# A minibinder on the hydrophobic face of an acyltransferase

The surface covered by the binder is mostly helical and hydrophobic, with exposed aromatic rings and aliphatic side chains bordered by a few polar groups. It belongs to a phospholipid/glycerol acyltransferase domain-containing protein from Pseudomonadota. All structures and changes in binding described here are computed, not measured.

Target sequence: MNDHLQRPEALPTLRQRTALRVLQLFGWKLYFKPLPGPHGIVVVYPHTSNWDFPIGLVAKWALDLPFRWLAKDSLFRGAMGRLMRYWGGIAVDRSSPMGATRQLAQKMLKEDWCWVAITPEGTRGYRPHWKSGFYHLARTANVPLLLVSFDYKKKELRVTATLDLSGDVEADMEAIRGVYRDVTALYPENAAPIRLAPRDDNEAQRKRA

Starting minibinder, 74 residues: SEEIEEEILKRLSKYSPELAKAFKKLKKRDPELFTGLITFVEFFKKDDEGGNLDIVILVLAVLIAEMAEEEEEE

The two are predicted to dock like this:
Amino acid sequence: MNDHLQRPEALPTLRQRTALRVLQLFGWKLYFKPLPGPHGIVVVYPHTSNWDFPIGLVAKWALDLPFRWLAKDSLFRGAMGRLMRYWGGIAVDRSSPMGATRQLAQKMLKEDWCWVAITPEGTRGYRPHWKSGFYHLARTANVPLLLVSFDYKKKELRVTATLDLSGDVEADMEAIRGVYRDVTALYPENAAPIRLAPRDDNEAQRKRA
Amino acid sequence: SEEIEEEILKRLSKYSPELAKAFKKLKKRDPELFTGLITFVEFFKKDDEGGNLDIVILVLAVLIAEMAEEEEEE
């Protein structure tokens, strides 16, 4: 079951081959399937370590795919901000979650190609559930999820599983749990259980009411 | 930051003189982005409990090579 394992000699450019060799030098295997379309939400889980970021950047370069990614706006100040934007970062204003979701969905669909990476845990420390922003964003934009996993025990980075959300939250979350069932975080005690907060479905509707 | 700049140059030169040249060229071409790279390395150097600074340097090496290739192709 080593389908979609990337090999440096099969990659078309020196940059991609070098990036994958860097990942392999540190023990990582990269699995990739072509994306189902030009727009989507990349779900990155588990996210318990700052090291996920440099590993993810090198993987992005190995695949030659210009994934965008969300991060808190404090990372986008000064010279660091220039670098973060250069690497595809998108600053998130946490003070207006509803407006941020709609604006991001519109931005995604306006571009010819846009996949946005989100860490649904929202923090590298423990949280008893996922935030629901990724779900609502994907539903609002009507785009698929790409379920990316960082398995620190197996040293596998998988960019292979996609899911079209049905709108049945329980069924969709069960499908997501299935993809991540055997994946081990760097700090497993900090990985959030794969479930939404009890009232996430109604949060945006409640604010309207 | 000058200490970090010299450390980056030392490590890049060990892997490739071409990367060290690209790093120096970046300082002149885009000083703000260059400062961002220094800040990024400083961040991970403070967080480096297992001596994994080389992975951060190698990430930067790939980035720097990418930037140099984009310049030449234009």

Binder helix 3 lies across target N50, F53, A79, M80, L83 and W87. Helix 4 covers a neighboring strip that includes target R15, F26, P54, W61 and Y86, and both helices touch target W51. Each variant is built from, and compared with, the best design so far, called the current lead. Swaps always refer to binder residues.

## Helix 4 and the end of helix 3

The first variant is D47K/I55L. Binder D47 hydrogen-bonds to target N50, while binder I55 rests against target F26, W51 and I55. The pair is predicted to bind better and becomes the current lead. K47 only grazes N50, and L55 keeps F26 and W51. The hydrogen bond therefore seems dispensable, though neither swap can be credited alone.

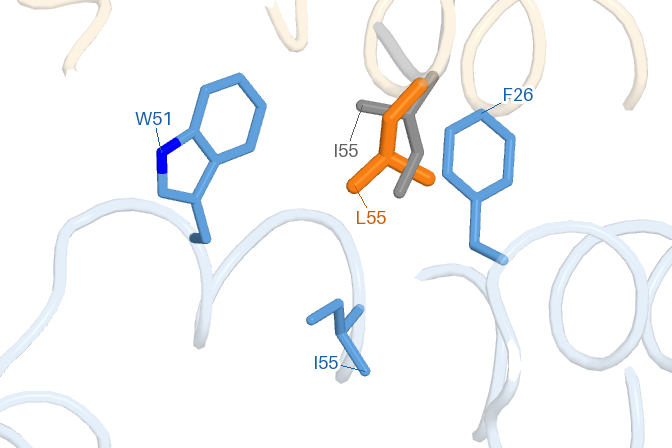
I55L beside target F26, W51 and I55, with the old side chain gray, the new one orange and target residues blue. These views use one predicted model apiece and draw its polar contacts as dashes; the description keeps to bonds found in a majority of the models.

V62I enlarges a helix 4 residue that touches target A19 and W61. This variant ranks higher, and the swap is kept. I62 holds W61 and reaches target R15 and T18 in place of A19, while binder L55 picks up target P54. The extra methyl group probably fills the space between the helices more fully.

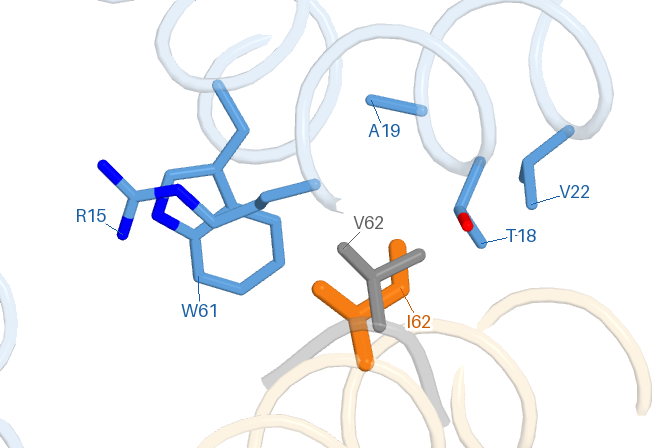
V62I with target R15, T18, A19, V22 and W61.

L55A shortens the side chain lying on target F26 and P54. Predicted binding is reduced. Alanine retains only F26, and binder L58 loses target V22, suggesting that this spot needs a longer side chain to span it.

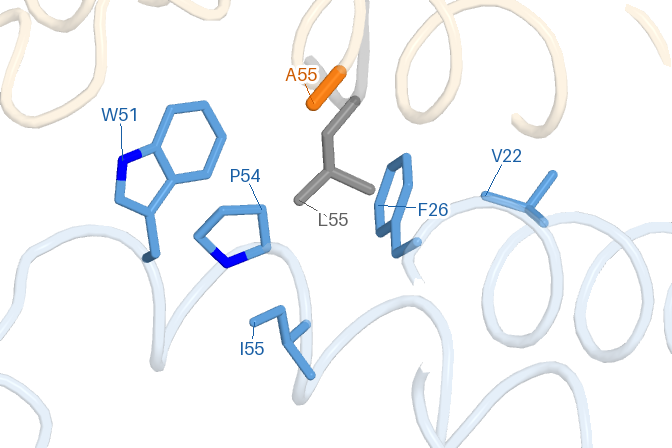
L55A with target V22, F26, W51, P54 and I55.

## Along both contact helices

F40Y adds a hydroxyl to the helix 3 ring nestled against target F53, L83 and W87. The variant ranks lower. Tyrosine keeps those partners and even adds target M80, so the likely cost is a polar group in greasy surroundings, shedding water without a hydrogen bond in return.

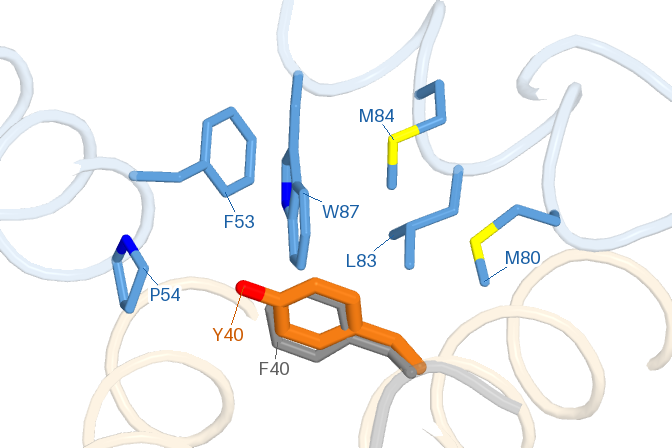
F40Y among target F53, P54, M80, L83, M84 and W87.

Toward the far end of helix 4, E66L replaces a glutamate that forms a salt bridge with target R15. It is predicted to weaken binding. Leucine finds no lasting partner, the binder shifts, and contacts with target N50, W51 and P54 drop away. A nonpolar side chain may be a poor neighbor for the arginine.

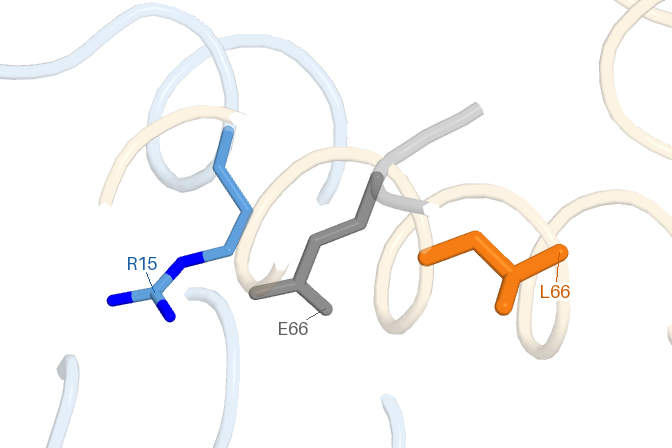
E66L near target R15.

E69N alters a helix 4 residue that just brushes target L14. This variant ranks worse. N69 has no stable contact, and distant packing on target W51 and P54 is lost. The local contacts hardly explain the result, although asparagine is generally less favorable in a helix than glutamate.

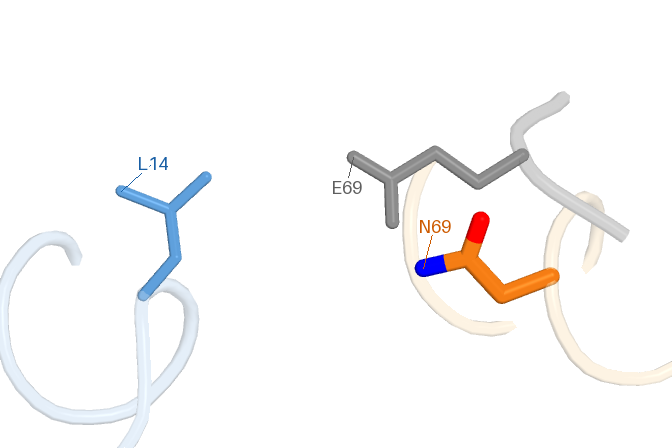
E69N near target L14.

In helix 3, F43H changes the ring that leans on target N50. The variant is predicted to bind worse. Histidine makes no consistent contact, perhaps because its smaller, more polar ring covers this edge less well.

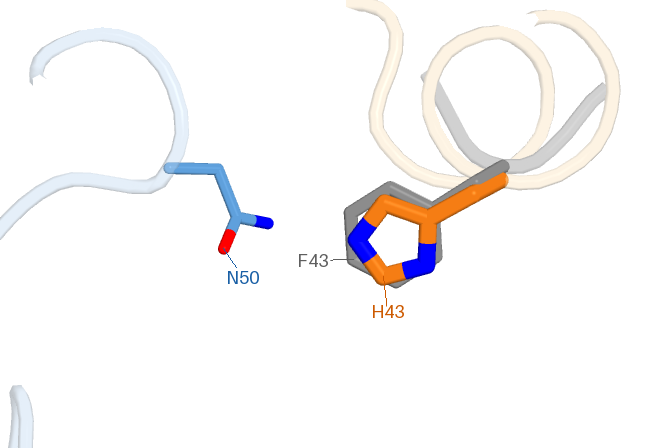
F43H beside target N50.

V59F puts a large ring in the middle of helix 4, where valine meets target P54, W61 and W87. Predicted binding is reduced. F59 settles against none of them, and other binder residues lose target N50, W51 and P54. The ring is probably too bulky for the space valine occupies.

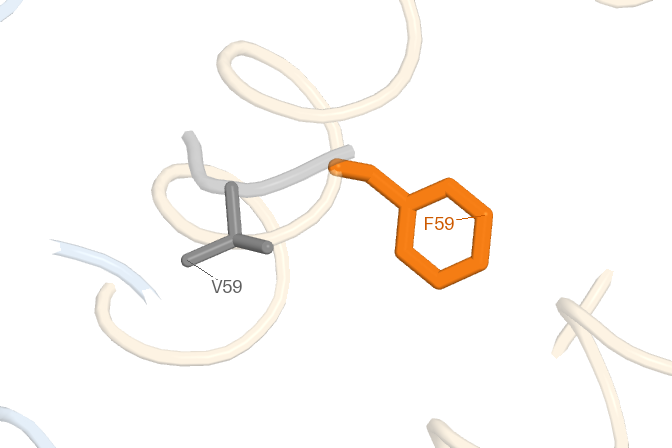
V59F, with the old binder laid onto the new pose and no target residue near enough to draw.

## The aromatic patch and the periphery

One helical turn along, L63F puts the same ring where leucine contacts target Y86 and W87. This variant ranks far higher and becomes the current lead. F63 keeps both aromatic partners and adds target L83, even as the salt bridge from binder E66 to target R15 disappears. A broad, flat side chain appears to cover this patch much better than leucine.

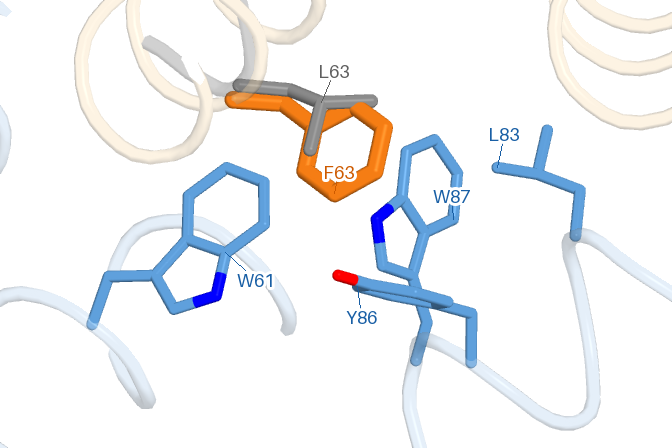
L63F with target W61, L83, Y86 and W87.

E66Q removes the charge from a residue that now simply rests against target R15. Predicted binding is essentially unchanged, and the lead keeps glutamate. Glutamine makes the same contact. Taken with the leucine result on the earlier lead, this suggests that a long polar side chain suits the position, with or without a charge.

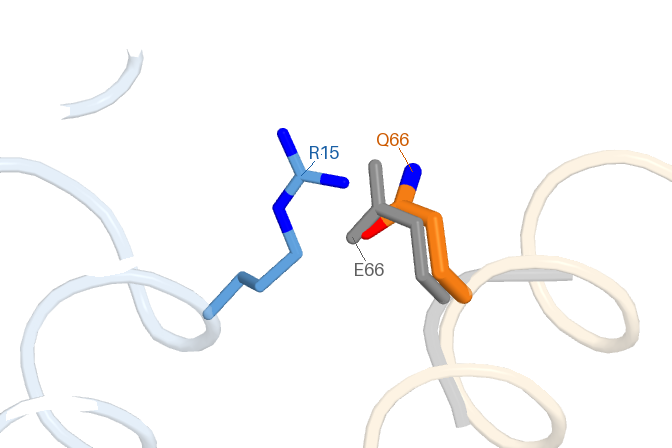
E66Q next to target R15.

S13H lies in helix 1, where serine has no regular contact with the target. The variant ranks about the same and is not kept. Histidine makes no contact either, as fits a position outside the interface.

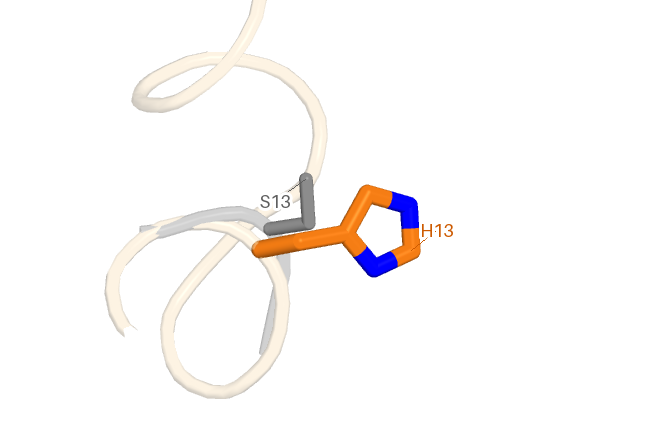
S13H, with no target residue near enough to draw.

G51I adds a side chain in the loop between helices 3 and 4, where glycine skims target W51. The ranking hardly moves, so glycine stays. Binder I51 and N52 now pack against the tryptophan, but binder F44 and V56 lose it. The new contacts seem merely to replace old ones.

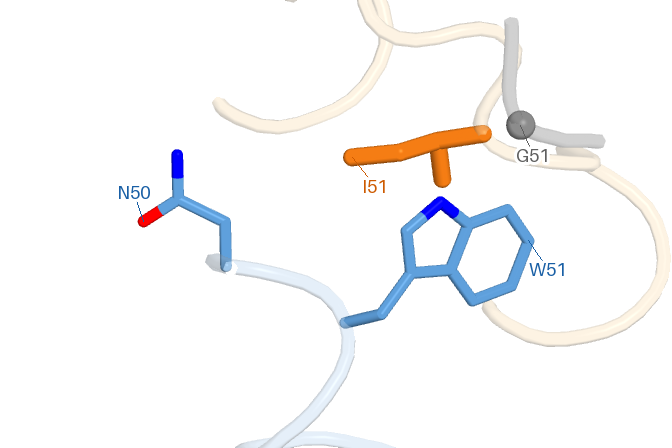
G51I beside target N50 and W51.

## Connecting loops and helix faces

D30N/E49Y changes two loop residues: D30 forms a salt bridge with target R82, and E49 hydrogen-bonds to target Y187. Together the swaps are predicted to weaken binding. N30 loses its contact, although binder E32 now pairs with R82. Y49 gives up Y187 for a hydrogen bond to target N50 and packing on target W51. The replacements apparently fall short of the original polar links, but either swap could be responsible.

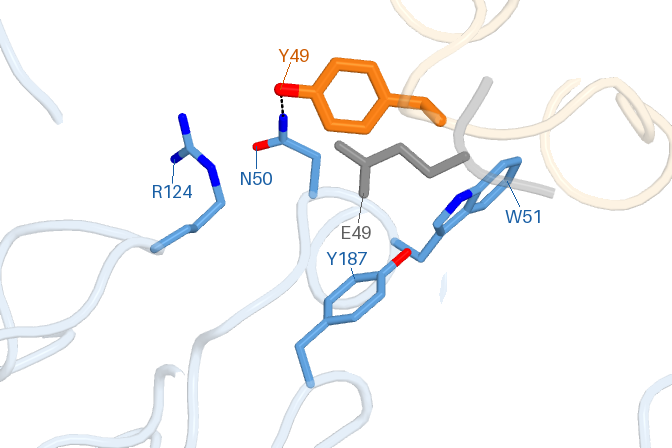
E49Y with target N50, W51, R124 and Y187.

F63I exchanges the ring on target L83, Y86 and W87 for a branched aliphatic side chain. The variant ranks far lower. Isoleucine keeps Y86 and W87 and adds target W61, but misses L83, as leucine did. The salt bridge from binder E66 to target R15 returns without making up the loss, which points again to the value of the ring's breadth and reach.

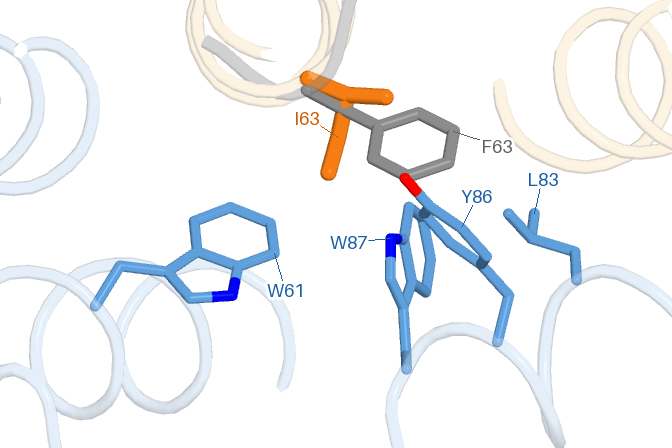
F63I with target W61, L83, Y86 and W87.

F40H/V56I alters both helices, with F40 on target F53, L83 and W87 and V56 on target W51. It is predicted to bind much worse. The old partners remain, while H40 adds target M80 and I56 adds target P54. A polar ring in a hydrophobic site would echo F40Y, but crowding by I56 cannot be excluded.

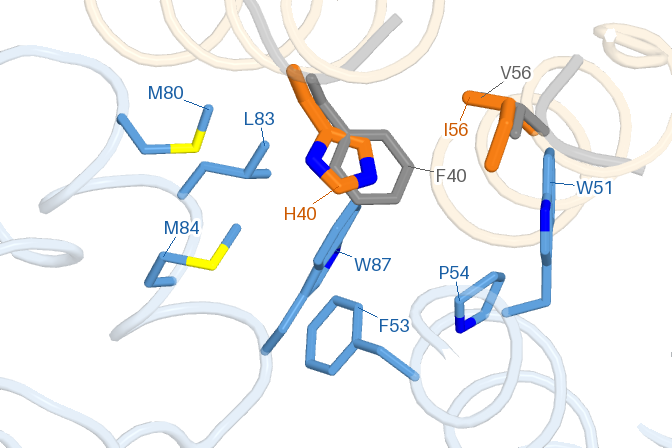
F40H/V56I with target W51, F53, P54, M80, L83, M84 and W87.

N52S shortens a loop residue that lightly touches target W51. Predicted binding is about the same, and the swap is not carried forward. Serine only grazes target F26 and W51, so neither side chain seems to contribute much.

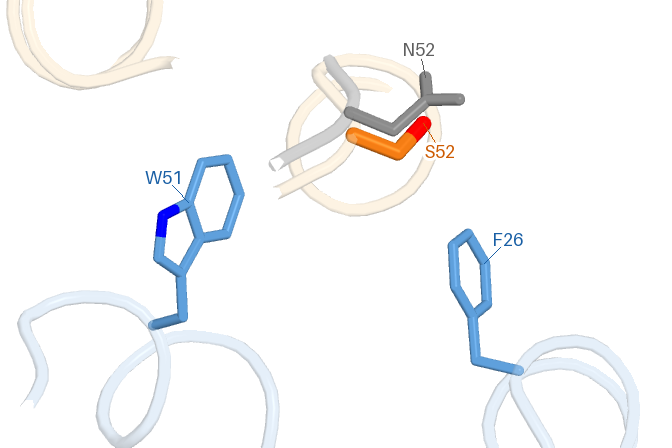
N52S near target F26 and W51.

E32D/F63V shortens both E32, which lies on target A79 and R82 from helix 3, and F63, which covers target L83, Y86 and W87. The variant ranks far worse. D32 scarcely reaches its partners, and V63 touches target W61 and W87 but loses L83 and Y86. Given F63I, removing the ring is a likely cause, though E32D may contribute.

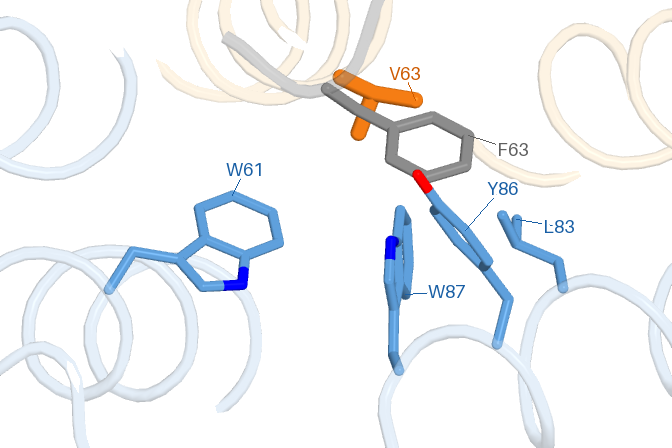
F63V with target W61, L83, Y86 and W87.

## The assembled interface

The best design overall carries D47K/I55L/V62I/L63F. It is predicted to bind far better than the starting design, and its interface is modelled with confidence.

Final sequence: SEEIEEEILKRLSKYSPELAKAFKKLKKRDPELFTGLITFVEFFKKKDEGGNLDLVILVLAIFIAEMAEEEEEE

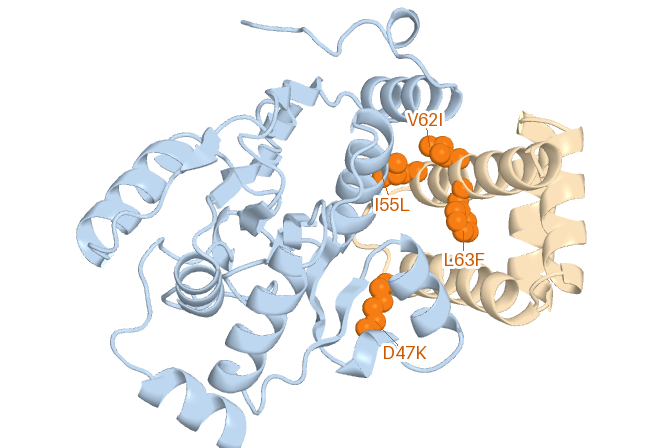
The final complex, with the target pale blue, the binder pale orange and side chains that differ from the start as orange spheres.

## What this surface asks of a binder

The predictions favor hydrophobic side chains matched in size to each site. The clearest preference is for phenylalanine at binder position 63, covering target L83, Y86 and W87. Phenylalanine is also favored at 40, against target F53, L83 and W87, and at 43, against target N50. Along helix 4, the models favor leucine over alanine at 55, a compact valine at 59, and isoleucine at 62 beside target W61.

At the rim, they favor a long polar residue at binder position 66 near target R15, glutamate at 69 and, on the evidence of a joint swap only, keeping D30 and E49. Binder positions 13, 51 and 52 tolerate the changes tried without a predicted gain.

The changes to avoid, by these predictions, are polar rings at 40 or 43, bulk at 59, leucine at 66 and aliphatic replacements at 63. An added contact helps little when the side chain's shape or polarity does not suit its surroundings.